User: The target is serine protease inhibitor Kazal-type 4-like, from cartilaginous fish.

Target sequence: MKSLPAFALVSMFLVCAVEARKYVTVIEPNCEKYREMFPACPLNFRPVCGSDGVTYDNECMLCFTNWKLKEDVVIEKLEEC

Starting minibinder: SVEAIIKATIRAIEKAERMIKSTERQLKRLRKRYKRSLEERRKRGDKSIPRALERARRKLEKELKEDRRIKKLLIIHLTFIIKEAN

Backbone model:
């Protein structure tokens, strides 16, 4: 029992650390639906954060960049970087 | 109470395990996509590697390592709490 309060405090700290952690995701962009639109993507602002560290204005722009530059950028966040 | 702390610790371990499994599945998908991208690049005579996928892989591996470390520490402390409570 003598060390129980110390272990309990450390456990609660670790529990809080896990509770604060976010799932990290990699999302395959759905680029097929945009293929006929290139280079004319919509101008809407629905930003995505690419695996290249770049914020794209929308998924179509990410897909256009992949198509044009023959790159393999995937989505890391459905928001700005 | 000790019981409440034990239950919270178990729930945190379970969450850490779910995060680990999710990350492992994503890494498996990335490896397959990397292989496909490499094959397509070589087919067109491109000797480059898919750097954007490599960056995504490194980020996921860093998160996996941290989640595994946290889970390990939680299990160690849970074991001590249960032992001390008995």
């Amino acid at each position: 029992m003598k060390s129980l309060p110390a272990f309990a405090l450390v456990s609660m700290f670790l529990v809080c650390a896990v509770e604060a952690r976010k799932y990290v995701t990699v999302i395959e962009p759905n680029c097929e639906k945009y293929r006929e639109m290139f280079p004319a993507c919509p101008l809407n602002f629905r930003p995505v954060c690419g695996s290249d560290g770049v914020t794209y204005d929308n998924e179509c722009m990410l897909c256009f960049t992949n198509w044009k530059l023959k790159e393999d950028v995937v989505i890391e966040k459905l928001e700005e970087c | 109470s000790v019981e409440a702390i034990i239950k919270a610790t178990i729930r945190a371990i379970e969450k850490a395990e779910r995060m680990i499994k999710s990350t492992e599945r994503q890494l498996k998908r990335l490896r397959k996509r990397y292989k496909r991208s490499l094959e397509e690049r070589r087919k067109r005579g491109d000797k480059s590697i898919p750097r954007a996928l490599e960056r995504a892989r490194r980020k996921l591996e860093k998160e996996l390592k941290e989640d595994r470390r946290i889970k390990k520490l939680l299990i160690i402390h849970l074991t001590f709490i249960i032992k001390e409570a008995n």

Reply: Every structure and binding change discussed here is a computational prediction, not an observation.

User: The binder's Met19 rests against the target's Arg21, Lys22 and Tyr23, and its Ser37 hydrogen-bonds to the target's Asp72. Does valine in place of Met19, with arginine in place of Ser37, gain affinity?

Reply: No, predicted affinity falls sharply, so the starting design remains the parent. The variant has no reliable bound structure. Valine may be too short or arginine too bulky, but their effects cannot be separated.

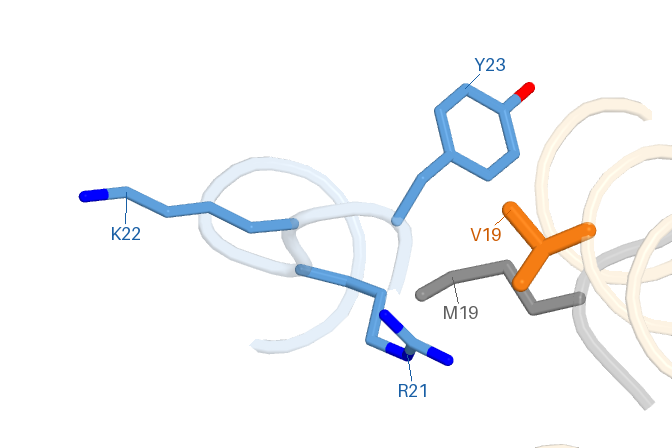
Valine in place of Met19 near Arg21, Lys22 and Tyr23, with the old side chain gray, the new one orange and target residues blue. Only one of the repeated predictions is pictured each time, with dashes for its possible hydrogen bonds; only those that persist from model to model count as bonds in the text.

User: Does tyrosine in place of Ser37, the partner of the target's Asp72, leave binding unchanged?

Reply: No, predicted binding goes down. The ring lies against Asp72 without serine's hydrogen bond. Binder Ala52 and Leu53 gain backbone bonds to Asp72, but binder Arg41 loses its salt bridge there and Arg44 leaves the target's Lys70. A large side chain probably disturbs this polar cluster.

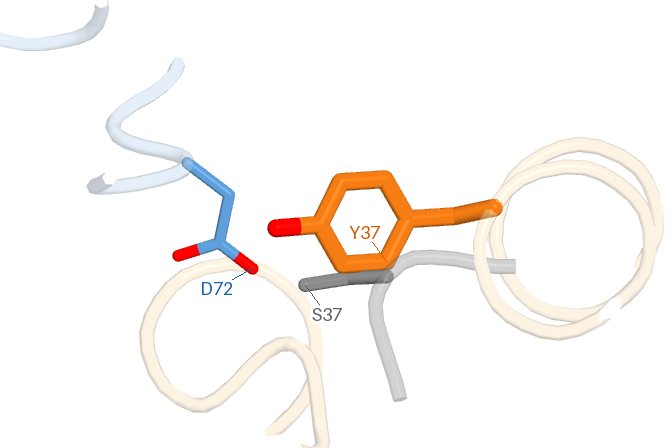
Tyrosine in place of Ser37, beside the target's Asp72.

User: Binder Ala12 touches the target's Val15 and Val18, and Arg44 touches its Lys70. What is your estimate for leucine in place of Ala12 plus aspartate in place of Arg44?

Reply: Binding weakens, by this estimate. Leucine meets the same valines, while aspartate makes no lasting contact. Binder Lys15 loses its backbone bonds to target Val18 and Glu19, though it gains a salt bridge to Glu19. Either mutation could be responsible.

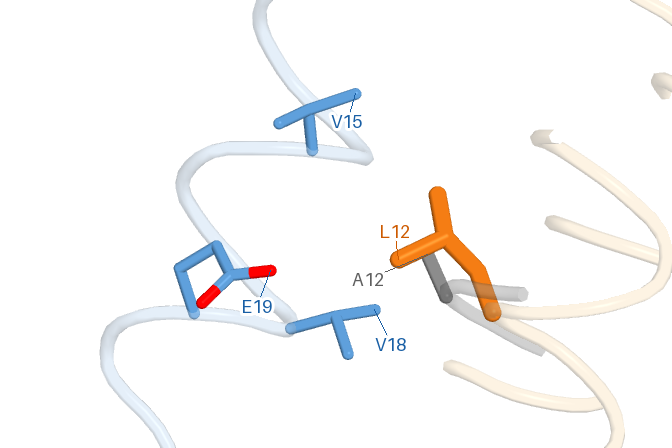
Leucine in place of Ala12, with the target's Val15, Val18 and Glu19.

User: Binder Ala52 touches target Val73 and bonds through its backbone to Ser51, while Leu60 sits on target Val24 and Val26. Does glutamate in place of Ala52, with valine in place of Leu60, improve affinity?

Reply: No, predicted affinity is about the same. Glutamate touches the target's Asp52 and Val73 but nears the like charge of Glu71, and the shorter valine hardly reaches its partners. The contacts don't explain why this costs so little.

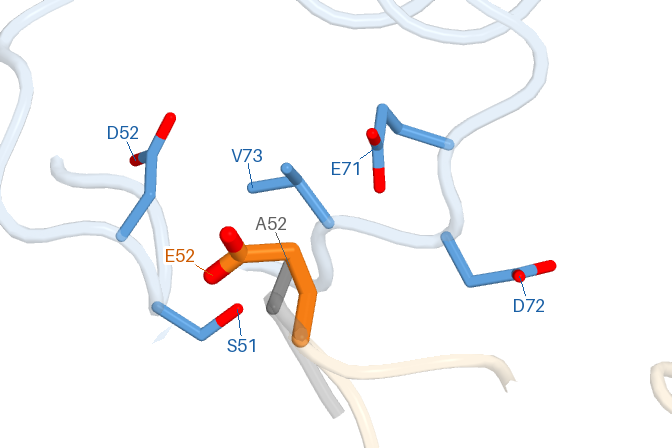
Glutamate in place of Ala52, with the target's Ser51, Asp52, Glu71 and Val73.

User: Binder Arg29 only grazes target Val26. Does leucine in place of Arg29 leave binding as it is?

Reply: Yes, essentially unchanged in the model. Leucine makes no persistent contact, suggesting this position contributes little.

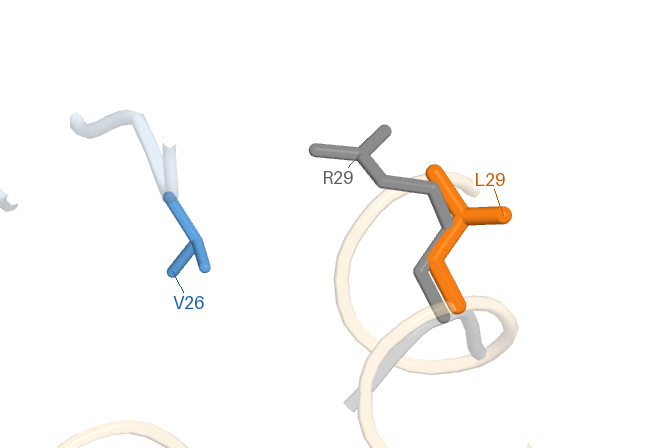
Leucine in place of Arg29, near the target's Val26.

User: Would serine in place of Glu84, which leans on target Leu4, strengthen, weaken or preserve binding?

Reply: Preserve it, by this estimate. Serine scarcely reaches Leu4, so that contact near the binder's end seems dispensable.

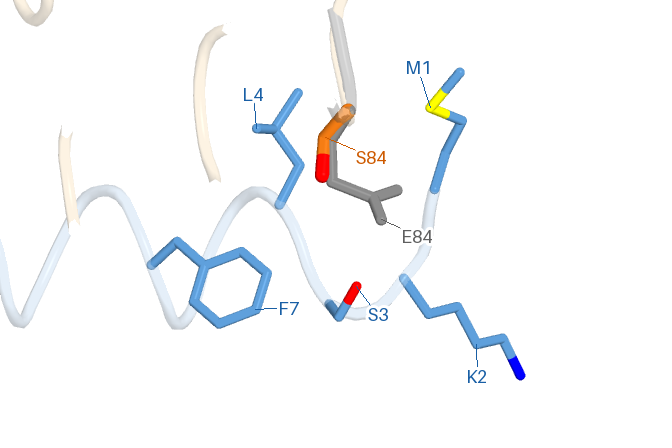
Serine in place of Glu84, near the target's Met1, Leu4 and Phe7.

User: Is threonine in place of Ala8, which just brushes target Val15, a gain-of-affinity mutation?

Reply: No, computed affinity holds level. Threonine only skims the target's Met12 and Val15, probably too lightly to matter.

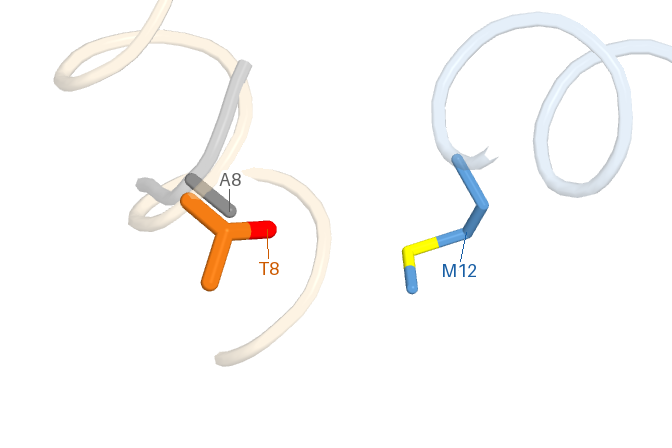
Threonine in place of Ala8, near the target's Met12.

User: Binder His77 lies against Val10 and Leu14 on the target's helix. Does asparagine in place of His77 leave binding unchanged?

Reply: No, predicted binding goes up, and this variant becomes the parent. Asparagine keeps Val10 and gives up Leu14. With no new contact to explain the gain, a smaller side chain may simply let the helices fit together better.

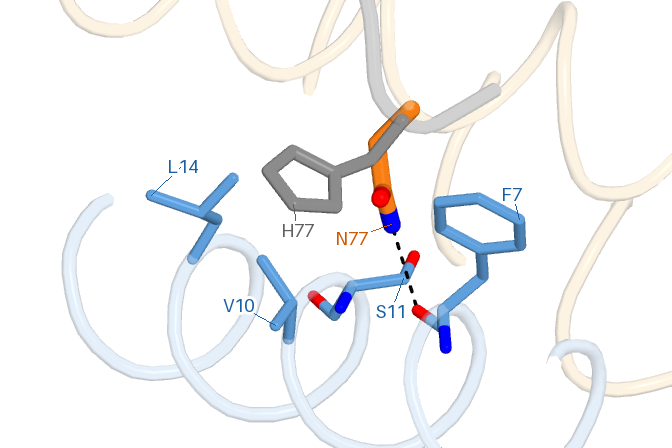
Asparagine in place of His77, with the target's Phe7, Val10, Ser11 and Leu14.

User: In this parent, Arg41 forms a salt bridge with target Asp72, and Arg55 bonds to the backbone of target Ser51. How would leucine in place of both Arg41 and Arg55 affect binding?

Reply: It weakens, by this estimate. Leu41 loses touch with the target and Leu55 hardly meets Ser51. Leucine's side chain can form neither polar interaction, which likely explains the drop, though either loss could dominate.

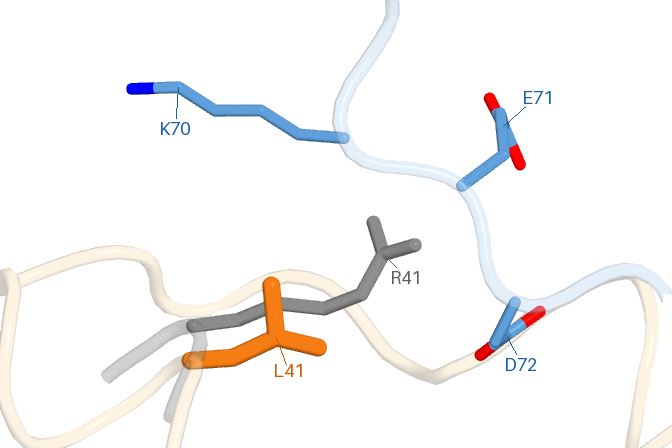
Leucine in place of Arg41, near the target's Lys70, Glu71 and Asp72.

User: Binder Asp67 pairs with the charge of target Arg21, and Phe80 sits against target Phe7. Does leucine in place of both Asp67 and Phe80 raise affinity?

Reply: Yes, predicted affinity improves, and both mutations join Asn77 in the new parent. Leu80 still packs against Phe7, while Leu67 gives up the salt bridge and only grazes Arg21. Binder Glu63 and Glu66 pair with that arginine, perhaps making Asp67 redundant. The contacts don't reveal which mutation helps.

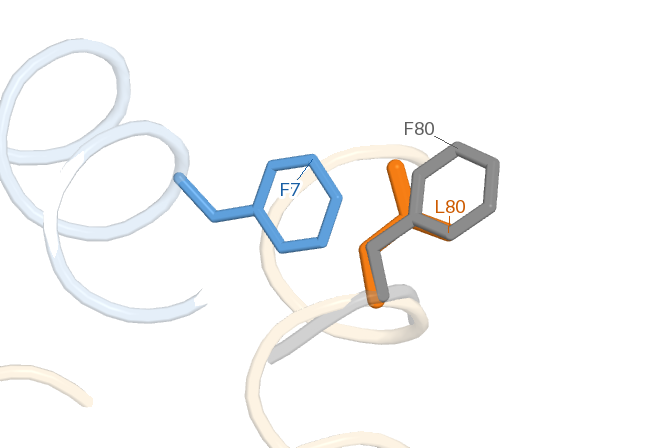
Leucine in place of Phe80, beside the target's Phe7.

User: Binder Lys15 bonds to the backbone of target Val18 and Glu19, touches Val18 and forms a salt bridge with Glu19. Is binding unchanged with tyrosine in place of Lys15?

Reply: No, modelled binding goes down. Tyrosine packs against the target's Val18 and Tyr23, but the polar bonds disappear. Lysine's charged tip probably suits the exposed carbonyls and acid at this helix end better than a ring does.

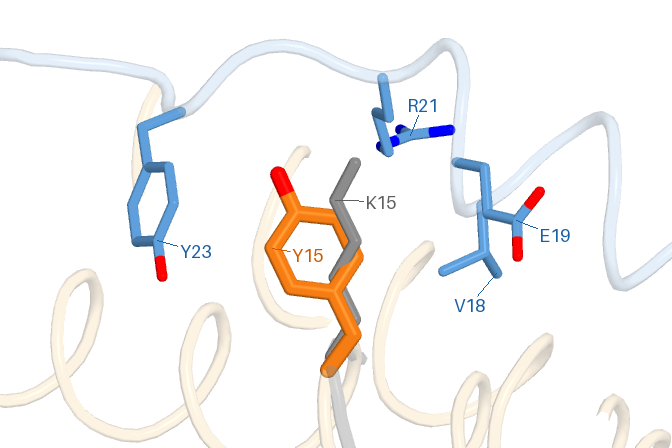
Tyrosine in place of Lys15, with the target's Val18, Glu19 and Tyr23.

User: Binder Gln26 bonds to the backbone of target Val24 and Val26 and touches Thr25. What is your estimate for methionine in place of Gln26?

Reply: Binding is preserved, by this estimate, so the parent stays. Methionine lies along Thr25 and Val26, and its hydrophobic contact may offset the lost hydrogen bonds.

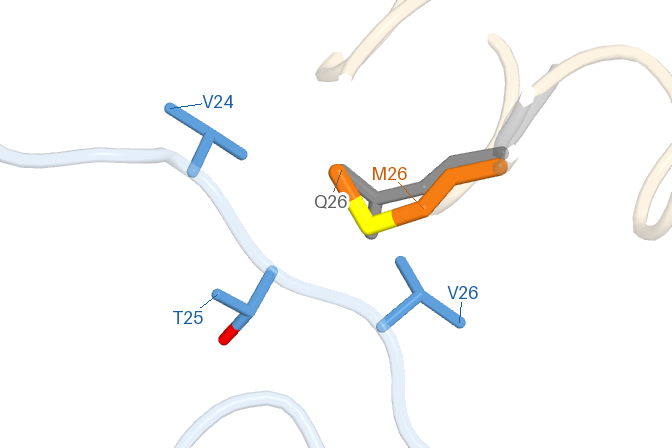
Methionine in place of Gln26, along the target's Val24, Thr25 and Val26.

User: Ala8 lightly touches target Val15, and Glu66 has a salt bridge to target Arg21. Does phenylalanine in place of Ala8, with tryptophan in place of Glu66, gain affinity?

Reply: No, predicted affinity barely moves. Phenylalanine reaches the target's Met12, and tryptophan covers its Ala17 and Arg21. The added packing may only make up for the lost salt bridge.

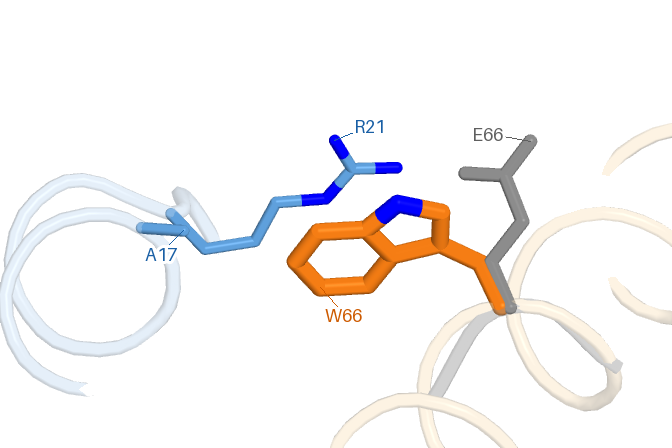
Tryptophan in place of Glu66, with the target's Ala17 and Arg21.

User: Does threonine in place of Asn77, which touches target Val10, leave binding unchanged?

Reply: Yes, about unchanged in the prediction, and asparagine stays. Threonine contacts the target's Ser11 instead, and binder Thr9 gains a hydrogen bond to that serine. This fits the idea that the position favors something smaller than histidine.

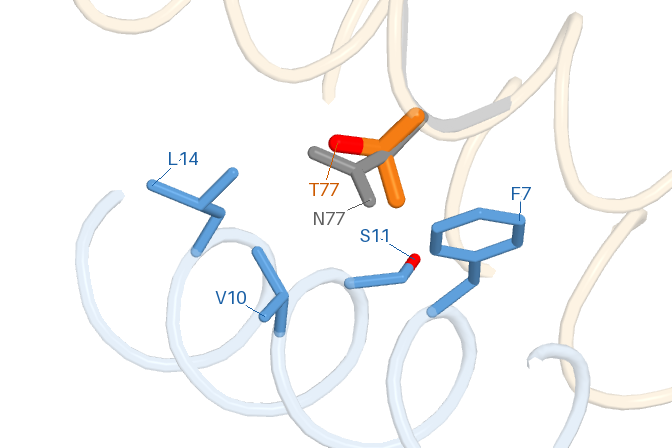
Threonine in place of Asn77, with the target's Phe7, Val10, Ser11 and Leu14.

User: Binder Ile70 hardly reaches target Val18 and Arg21. Would phenylalanine in place of Ile70 strengthen, weaken or preserve binding?

Reply: Preserve it, by this estimate. The ring spreads over the target's Leu14, Ala17, Val18 and Arg21, while binder Ile81 loses contact with target Ala8. Gains here may be offset farther along the helix.

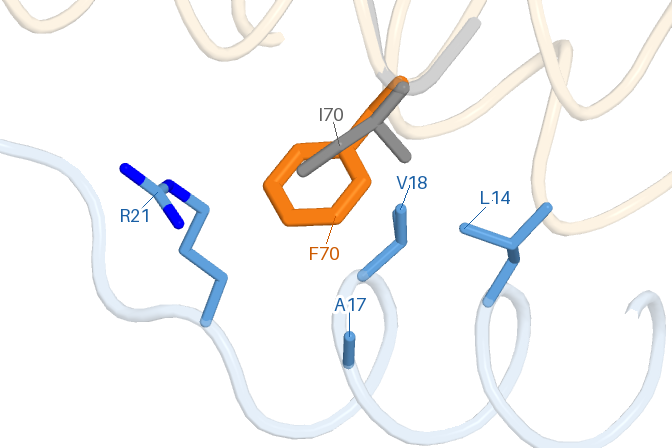
Phenylalanine in place of Ile70, with the target's Leu14, Ala17, Val18 and Arg21.

User: Binder Arg18 skims target Tyr23. Is glutamate in place of Arg18 a gain-of-affinity mutation?

Reply: No, expected affinity is much the same. Glutamate touches Tyr23 just as lightly, so charge seems unimportant at this edge.

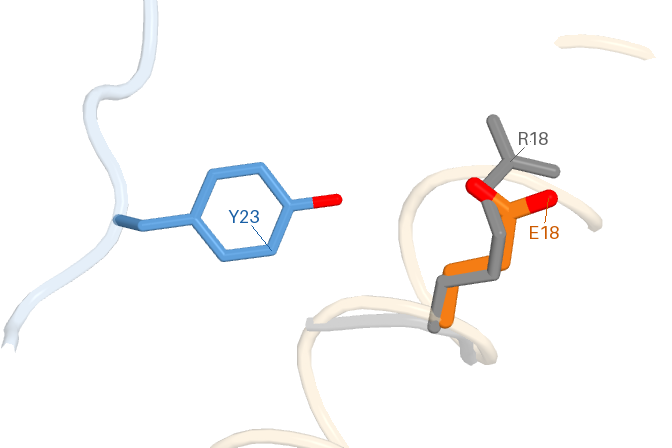
Glutamate in place of Arg18, near the target's Tyr23.

User: Does asparagine in place of Arg55, which bonds to the backbone of target Ser51, leave binding unchanged?

Reply: Yes, the model shows little change. Asparagine keeps that bond, suggesting that a neutral hydrogen-bond donor serves as well as a charged one.

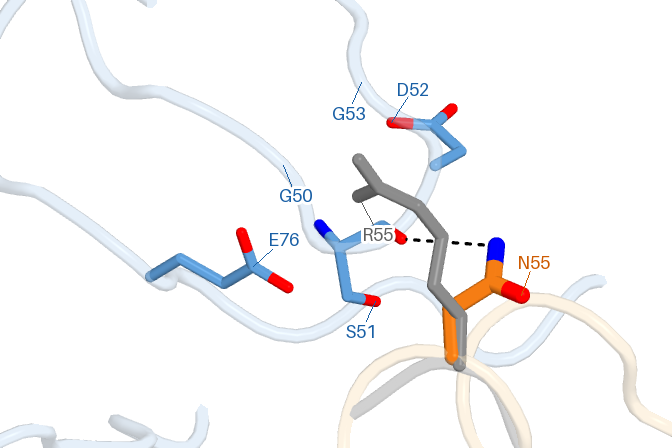
Asparagine in place of Arg55, with the target's Ser51, Asp52 and Glu76.

User: What is your estimate for tyrosine in place of Arg44, which rests against target Lys70?

Reply: Binding weakens, by this estimate. Tyrosine holds no steady contact, like aspartate in the earlier paired mutation. Arginine's long, flexible chain may be needed to reach Lys70, and its charge may suit the nearby acidic residues.

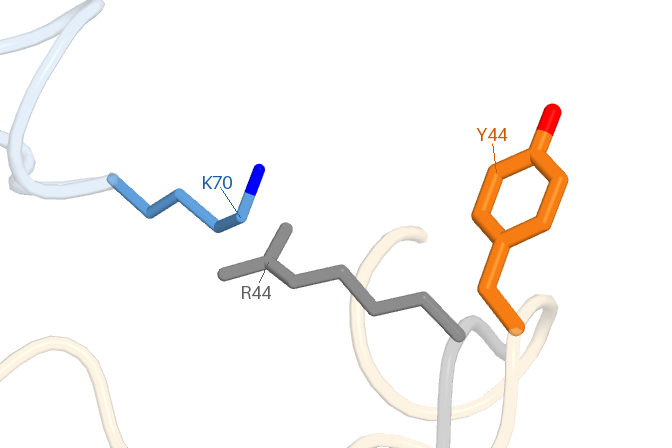
Tyrosine in place of Arg44, near the target's Lys70.

User: Which design is best overall?

Reply: The one with asparagine in place of His77 and leucine in place of both Asp67 and Phe80. It is predicted to bind far better than the start, with a confidently modelled interface.

Final sequence: SVEAIIKATIRAIEKAERMIKSTERQLKRLRKRYKRSLEERRKRGDKSIPRALERARRKLEKELKELRRIKKLLIINLTLIIKEAN

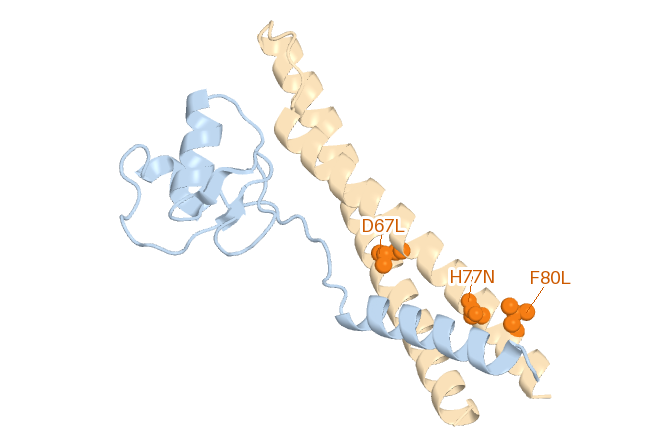
The final complex, with the target pale blue, the binder pale orange and side chains that differ from the start as orange spheres.

User: What does this target want from a binder?

Reply: The predictions favor mostly hydrophobic packing along the target's helix from Leu4 to Val18, supplied by binder Ile5, Ala12, Leu74, Leu80 and Ile81, with a compact polar residue, asparagine or threonine, at 77. At the helix end, they favor binder Lys15 bonding to target Val18 and Glu19.

In the middle, binder Met19 lies on target Arg21 and Tyr23, Glu63 pairs with Arg21, and position 26 accepts glutamine or methionine. Around the target's Lys70, Glu71 and Asp72, the predictions favor a small hydrogen-bonding Ser37 and the long, positive Arg41 and Arg44. Arginine or asparagine at binder position 55 serves the backbone of target Ser51.

They argue against tyrosine at binder positions 15, 37 and 44, against leucine at 41 and 55 together, and most strongly against pairing Val19 with Arg37. Extra bulk at binder positions 8, 66 and 70 adds contact without a predicted gain, while 18, 29 and 84 tolerate the changes tried.